A leucine on one helix, with a pair of binder tyrosines resting against it, is the landmark of this site on a DUF6879 domain-containing protein from Actinomycetes. The binder is a nanobody, numbered sequentially along its chain. All structures and binding outcomes here come from computation, not measurement.

Target sequence: MFESFQRTISEHLDRPSYHEDFRRHYESGIRFLKKLERGQNFKERGFPSWEAFAAGEWDRALSLIEEKREIYAGQFQKAAELGILERRLRVVQFPVTPYVQWELFVLRLRVELGDNIRVMDARKISDIEADHLVPEVVILGDEVMYEVVYDEDGNAAGANRIADQGAIEETSAGFDALYRRGEDFAEFFNREIAPLDPPMVVH

Starting nanobody: EVQLVESGGGVVQPGGSLRLSCVASRINLRYSSVAWYRQTPGNQRDWLATISTTGYTYYADSVKGRFTVSRDNAKNTVYLQMNSLRPEDTALYYCRDFVQGYWGQGTLVTVSS

Modelled complex:
């Protein structure tokens, strides 16, 4: 399903170069953005809600998510103005990690504001993941895709830029196939996330 | 096959009102953001308004305060209420599903002075 992705040539971009390259392509007239999210634990340094979560301050972490409302709303208004269709597939492992439990509250706000998020249970794709996990990737139309890179500690470390048209086409088709099998975000959230006690953050 | 059908267009005098409907088949709009666009001959489609699955709304500056987007999930329908219509609102109006990106065929609004 993602064989070309595993073999393709890429160019590493540091975080500032990644954000600038992404912005340029996002504004270039693309029609869609697809985000496949596989990692179960990332560090979101500089995001006040994540920092509160990491410090064990659950109620404050949830309260701080609301401060992103206007930023996210502006992003989705811009997507509509540009005519860009945005989709995310979030792969979740069980038991749900503390990070994913927190992140899905962030994603709930994004869905409220118009994001198109579906959830995939990692157990349902074990055959596809026999040799490699599905990629951590953002796809911008048919022009470019980025393997999002995190270091050994889970910190954001830029992205590997991929411009090979064959790899983009295969990866995009793979995303579409998995997205069609995904569960509605609100249904997953209400069943699997909302009933959980606050997470235990282990140092 | 997914199908979006717009209706409610027509001829109206300046200052008048129209209510457009977007009815879907083979897709449940409960799970979709829906947007309205309009197009005049020779021009690109202009975005007008979006309604999210939870009822959150966005408007282009050119229509804010005059147009209202709403949804009725029981009828699988999204509406555009257009008030205080102007001659420059004359266009073909489209709805668009924001999960699959399907477009309707459009409904014509003519505001004649």
């Amino acid at each position: 399903m993602f064989e070309s992705f595993q073999r393709t040539i890429s160019e590493h971009l540091d975080r500032p170069s990644y954000h600038e390259d992404f912005r340029r392509h996002y504004e270039s007239g693309i029609r869609f953005l697809k985000k496949l999210e596989r990692g179960q634990n990332f560090k979101e340094r500089g995001f006040p809600s994540w920092e509160a979560f990491a410090a064990g301050e659950w109620d404050r972490a949830l309260s701080l998510i609301e401060e992103k409302r206007e930023i996210y709303a502006g992003q989705f208004q811009k997507a509509a103005e540009l005519g860009i269709l945005e989709r995310r597939l979030r792969v979740v492992q069980f038991p749900v990690t503390p990070y994913v439990q927190w992140e899905l509250f962030v994603l709930r706000l994004r869905v409220e504001l118009g994001d198109n998020i579906r959830v995939m249970d990692a157990r349902k794709i074990s055959d596809i993941e026999a040799d490699h996990l599905v990629p951590e990737v953002v796809i911008l139309g048919d022009e470019v895709m980025y393997e999002v890179v995190y270091d050994e500690d889970g910190n954001a470390a830029g992205a590997n830029r991929i411009a090979d048209q064959g790899a983009i086409e295969e990866t995009s088709a793979g995303f579409d196939a998995l997205y069609r099998r995904g569960e509605d975000f609100a249904e997953f959230f209400n069943r699997e996330i909302a009933p959980l006690d606050p997470p235990m953050v282990v140092h | 096959e997914v199908q979006l059908v717009e209706s409610g267009g027509g001829v109206v005098q300046p200052g008048g009102s129209l209510r457009l409907s977007c009815v879907a088949s083979r897709i449940n709009l409960r799970y979709s953001s829906v947007a309205w666009y309009r197009q005049t001959p020779g021009n690109q489609r202009d975005w007008l308004a979006t309604i999210s699955t939870t009822g959150y709304t966005y408007y282009a500056d050119s229509v804010k305060g005059r147009f209202t987007v709403s949804r009725d999930n029981a009828k699988n329908t999204v509406y555009l209420q257009m008030n205080s219509l102007r001659p420059e609102d004359t266009a073909l109006y489209y709805c668009r599903d924001f999960v699959q990106g399907y477009w309707g065929q459009g409904t014509l609004v003519t505001v004649s002075s």

That leucine is the target's L113, and the tyrosines are Y56 and Y58 in the binder's CDR2 loop. CDR1 reaches target D184 and E187, CDR3 meets target L85 and N116, and framework W47 lies against target Q77, A80 and E81. Each mutant is made from the baseline, the best nanobody so far, and its mutations carry forward only if it becomes the new baseline.

What happens with Y56F and V99K?

Predicted binding is about the same, and the baseline stays. F56 still rests on target L113, so the tyrosine hydroxyl appears dispensable. K99 keeps the backbone hydrogen bond to target R87 but brings a positive charge near target R118. Elsewhere, binder Y31 loses its contacts.

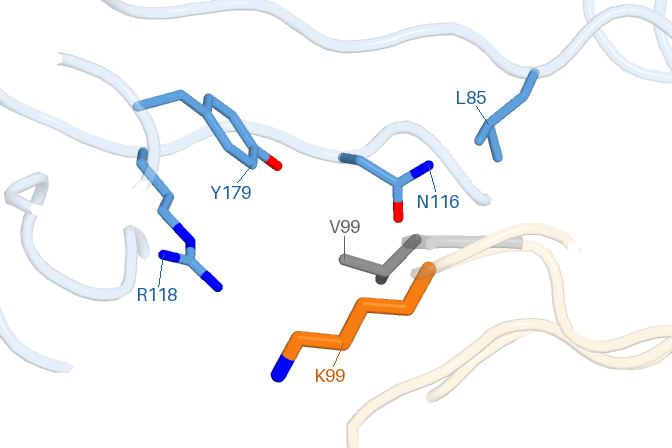
V99K is shown with the old side chain gray, the new one orange, and target L85, N116, R118 and Y179 blue. These views use one predicted model apiece and draw its polar contacts as dashes; only those that persist from model to model count as bonds in the text.

How do T54A and Q100E fare?

Predicted affinity rises sharply, making this the new baseline. A54 gives up a hydrogen bond to target E112's backbone but still lies against that residue. E100 only grazes target L85 and R87, though its negative charge may suit the arginine. Binder R96 and V99 gain packing on target L85 and N116, respectively. Neither mutation can be credited alone.

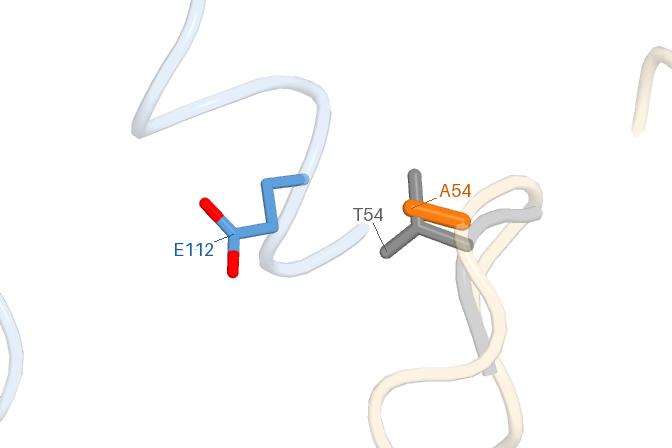
T54A is shown beside target E112.

What do S33N, Y58L and V99L do?

Predicted affinity hardly moves, so none is kept. N33 retains serine's hydrogen bond to target G114's backbone, packs against that glycine and adds a bond to target N116. L58 still touches target Q77 but cannot bond to target L113's backbone. L99 trades packing on target N116 for a backbone bond to target R87. Gains and losses may cancel.

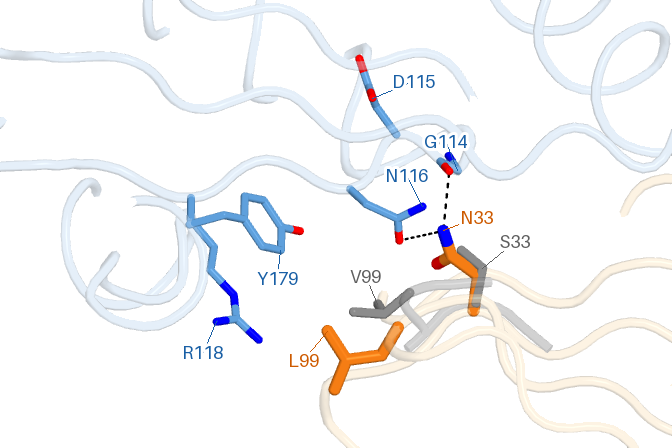
V99L and S33N appear with target G114, N116, R118 and Y179.

What about S33N with A54P and F98V?

Predicted binding is weaker, and the baseline holds. N33 makes the same added contacts, and P54 stays against target E112. V98 keeps its backbone bond to target N116 but no longer reaches target A80 or L85. The shorter side chain is a plausible cause, although proline could also strain CDR2.

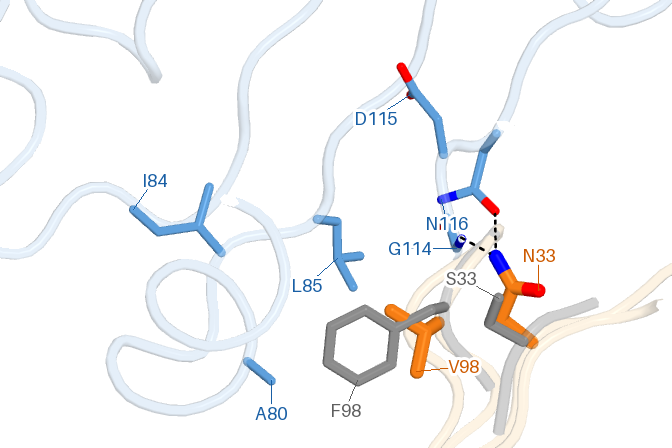
F98V and S33N are drawn with target A80, L85, G114 and N116.

How does the nanobody respond to Y56I and Y58W in CDR2?

Its predicted affinity falls steeply. I56 only brushes target L113, while W58 lies on target A73 and Q77 without tyrosine's bond to the L113 backbone. Binder Y31 and R96 lose contacts too, suggesting that a looser hold on the leucine disturbs the wider interface.

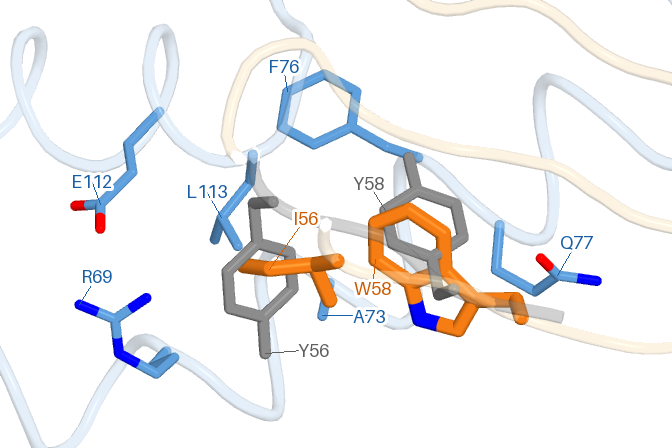
Y58W and Y56I appear with target A73, Q77, E112 and L113.

What comes of D97Y and V99L in CDR3?

Predicted binding is far weaker, and the nanobody cannot be placed reliably on the target. In the baseline, D97 skims target L85 and V99 rests on target N116. Since V99L also appears in an earlier neutral mutant, suspicion falls on the bulky tyrosine, though no contacts confirm it.

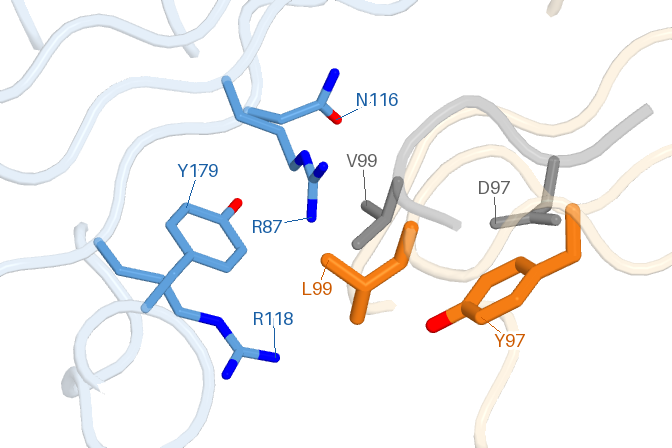
V99L and D97Y are shown with target R87, N116, R118 and Y179.

Where do S33F, A54H and R96L lead?

They bring a large fall in predicted affinity, with no dependable model of the complex. In the baseline, S33 and R96 hydrogen-bond to the target backbone at G114 and G83, which hydrophobic side chains cannot do. Histidine also adds bulk where A54 meets target E112. Any of these could contribute.

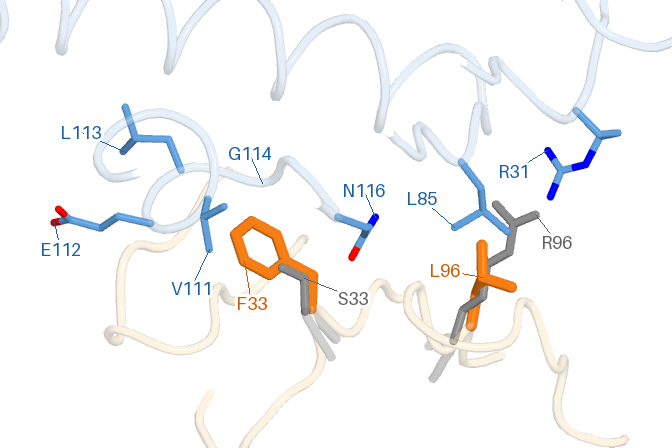
S33F and R96L are drawn with target L85, E112, G114 and N116.

What is the effect of Y31R, Y56W and Y58G?

Binding is predicted to be much weaker. Binder R31 loses tyrosine's hold on target D184 and E187, despite a charge that might seem to suit them. W56 covers target A73 and L113, but G58, with no side chain, scarcely meets target Q77 and loses the bond to L113. Binder S33, R96 and V99 also shed contacts.

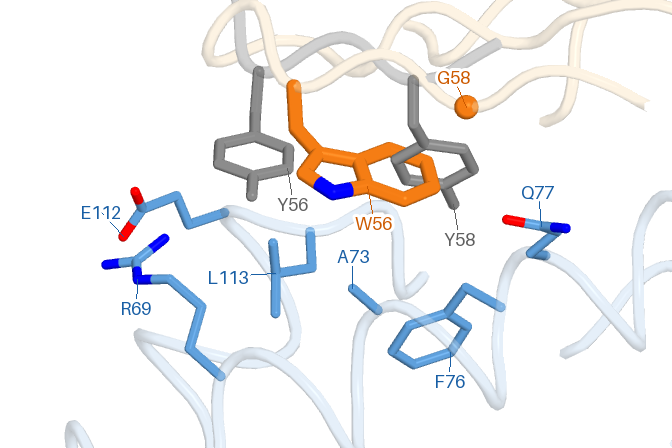
Y56W and Y58G appear with target A73, F76, Q77 and L113.

How do R30Q and Y31P in CDR1 turn out?

Predicted affinity falls. In the baseline, R30 only grazes target E187, whereas Y31 lies on target D184 and hydrogen-bonds to E187. Neither replacement keeps a lasting contact, and binder R96 and V99 lose packing. The tyrosine is probably the greater loss, and proline may also reshape the loop.

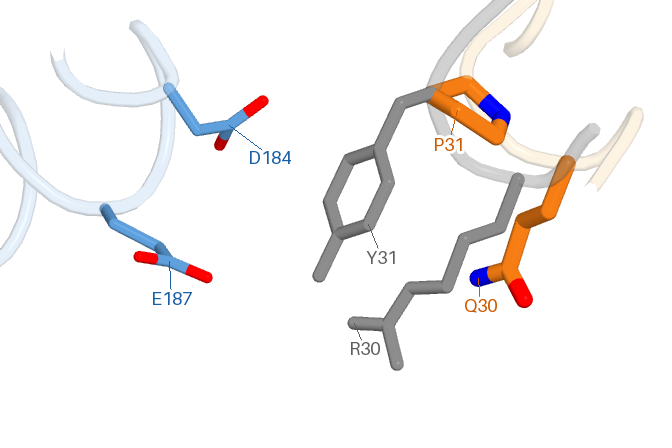
Y31P and R30Q are shown near target D184 and E187.

What if R30F is paired with Y58F?

Predicted binding weakens greatly. F30 makes no stable contact. F58 spreads over target A73, F76, Q77 and L113 but lacks the hydroxyl that bonds to the L113 backbone, and binder Y31 and S33 lose their hydrogen bonds as well. Broader packing apparently does not repay these combined losses.

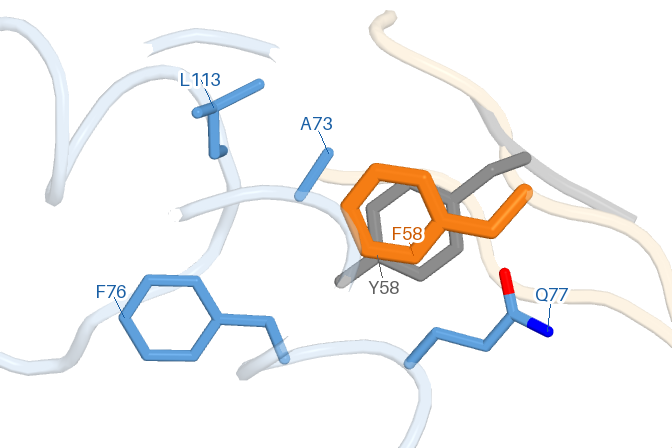
Y58F is drawn with target A73, F76, Q77 and L113.

What follows from T50E, Y58E and G101V?

Predicted affinity falls a long way, and the binding position becomes uncertain. In the baseline, T50 and G101 only brush target A80 and L85, respectively, while Y58 engages target Q77 and L113. Burying glutamates beside a largely uncharged patch may be costly, but there are no reliable new contacts to check.

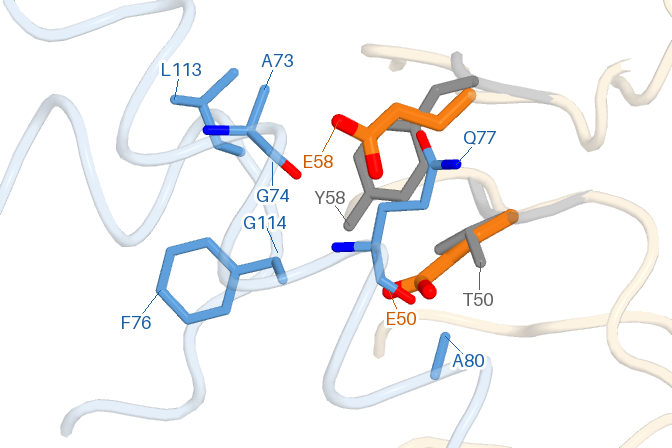
Y58E and T50E are overlaid on the baseline pose with target A73, Q77, A80 and L113.

What changes with Y31F, S33G and Y58I?

Predicted binding is far weaker. Each mutation removes a hydroxyl and the hydrogen bond it makes. F31 loses the bond to target E187 and only skims target D184, G33 lets go of target G114, and I58 stays against target Q77 without bonding to target L113. Binder V99 also comes away from target N116. Losing three polar anchors at once likely explains the fall.

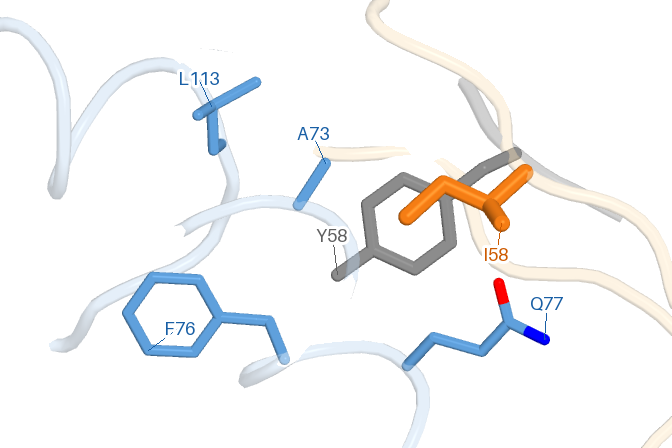
Y58I is shown with target A73, F76, Q77 and L113.

How does S33N do alongside G55S and F98Q?

Predicted binding is stronger, and this mutant becomes the baseline. N33 again adds packing on target G114 and a hydrogen bond to target N116. Q98 keeps its backbone bond to N116 and lets go of target A80, but unlike valine it still reaches target L85. Position 55 makes no lasting contact. Asparagine's contacts may pay off when the rest of the interface holds, though its effect is not isolated.

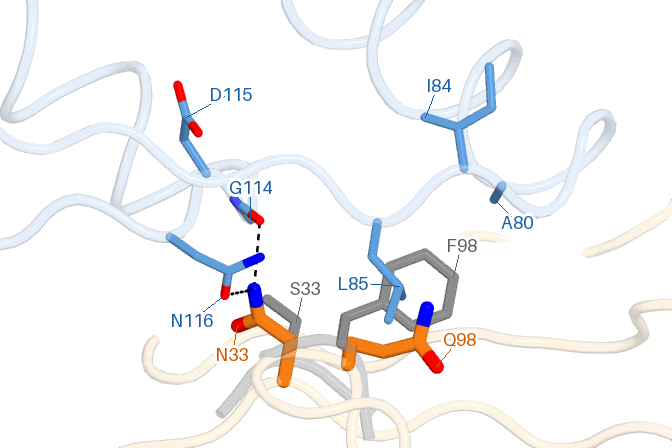
F98Q and S33N appear with target A80, L85, G114 and N116.

What do R30K and S32Y bring to CDR1?

Predicted affinity rises, and both mutations join the baseline. Neither arginine nor lysine at binder position 30 holds a contact with the target here. Binder Y32 just reaches target R118, where serine has no lasting partner. An aromatic ring can pair favorably with arginine, but so light a touch does not really explain the gain.

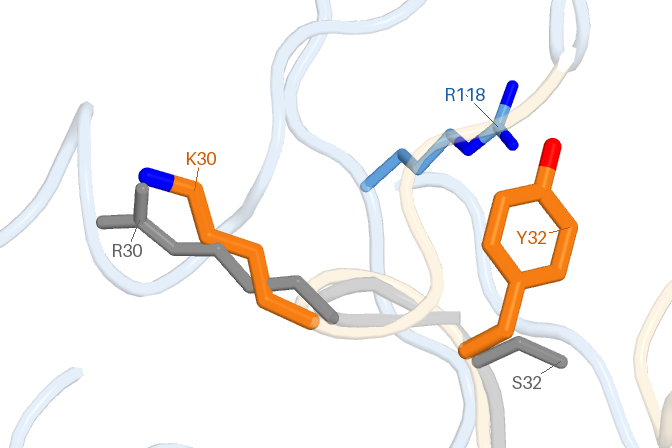
S32Y and R30K are drawn with target R118.

How does a mutant with S52R and E100F behave?

Its predicted affinity falls sharply, and its placement on the target is unresolved. In the baseline, S52 hydrogen-bonds to target E112's backbone, a spot where a long arginine may not fit. E100 lightly touches target F32, L85 and R87, and phenylalanine removes its negative charge near that arginine. Either change could be responsible.

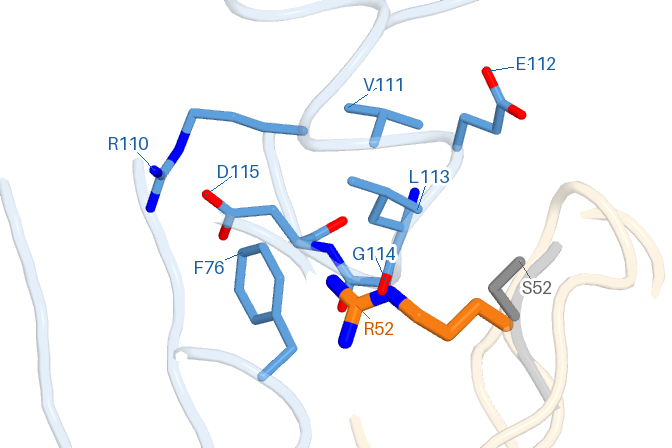
S52R is overlaid on the baseline pose with target V111, E112, L113 and G114.

What results from T53Q, Y56H and D97S?

Predicted binding is much weaker. Q53 makes fuller contact with target V111 than threonine does, and H56 stays on target L113, while S97 loses aspartate's faint touch on target L85. Its CDR3 neighbors lose more: R96 no longer lies on L85, Q98 drops its backbone bond to target N116, and V99 leaves target Y179. This suggests that D97 helps shape the loop, which would also fit the D97Y mutant.

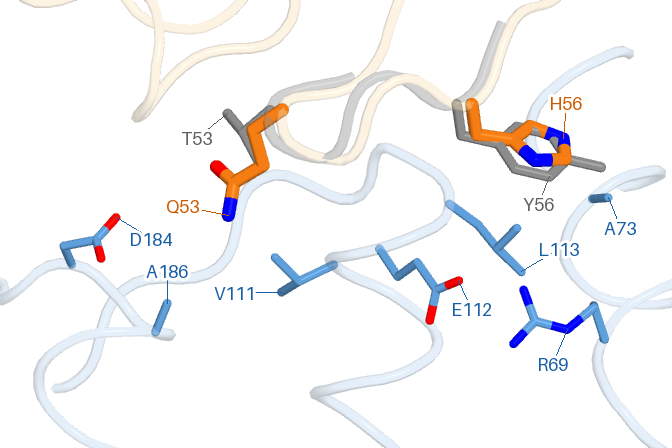
Y56H and T53Q appear with target A73, V111, E112 and L113.

What about N33T, T50K and Q98W together?

Predicted affinity falls steeply, with no trustworthy arrangement of the complex. Threonine may be too short to bridge target G114 and N116 as N33 does. Lysine puts length and charge where T50 skims target A80, and tryptophan adds bulk where Q98 meets target L85. Without reliable contacts, the cause stays open.

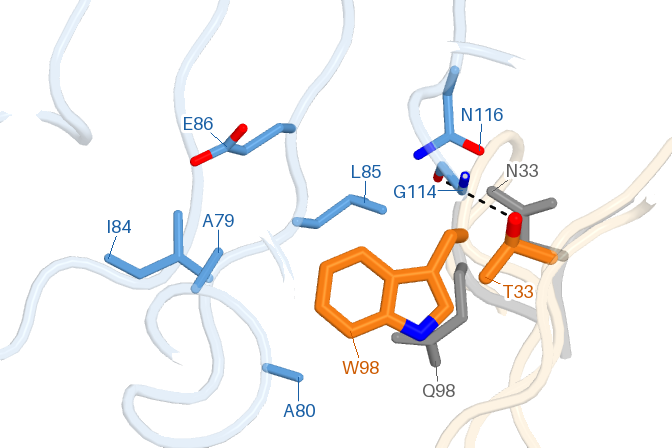
Q98W and N33T are shown with target A80, L85, G114 and N116.

The best nanobody overall carries R30K, S32Y, S33N, T54A, G55S, F98Q and Q100E. Its predicted binding is far stronger than that of the start, and its interface is modelled with confidence.

Final nanobody: EVQLVESGGGVVQPGGSLRLSCVASRINLKYYNVAWYRQTPGNQRDWLATISTASYTYYADSVKGRFTVSRDNAKNTVYLQMNSLRPEDTALYYCRDQVEGYWGQGTLVTVSS

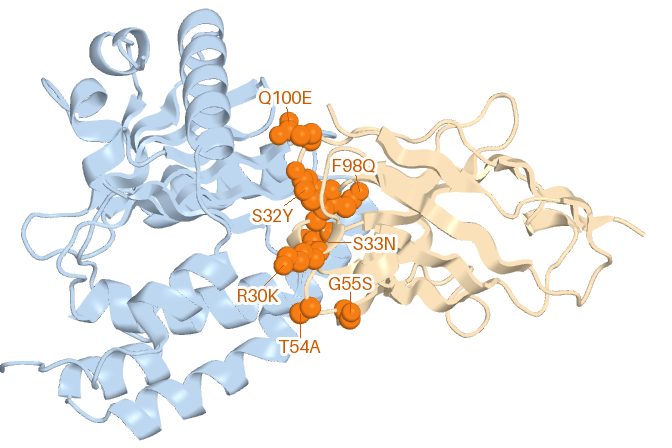
The whole final complex is shown with the target pale blue, the binder pale orange, and the side chains that differ from the start as orange spheres.

What does this target want from a binder?

The predictions favor hydrogen bonds to the target's backbone from E112 to G114, supported by packing on either side. Binder S52 bonds to target E112, Y58 to target L113, and N33 to target G114 as well as N116. An aromatic ring at binder position 56 covers the leucine, and a small alanine at 54 suffices against E112. Binder Y31 holds target D184 and E187, while framework W47 lies on target A80 and E81.

In CDR3, the predictions favor R96 and a side chain at 98 long enough to reach target L85, with V99 against target N116 and Y179. They also favor keeping D97, perhaps for loop shape, and E100, perhaps for its charge near target R87.

They disfavor removing several hydrogen bonds together, and mutants with charge at binder position 50 or bulky side chains at 33, 52 or 97 all have far weaker predicted binding. No mutant that replaces Y31 or Y58 improves on its baseline, and only the one with leucine at 58 holds level. Because every mutant combines mutations, these preferences for single positions remain inferences.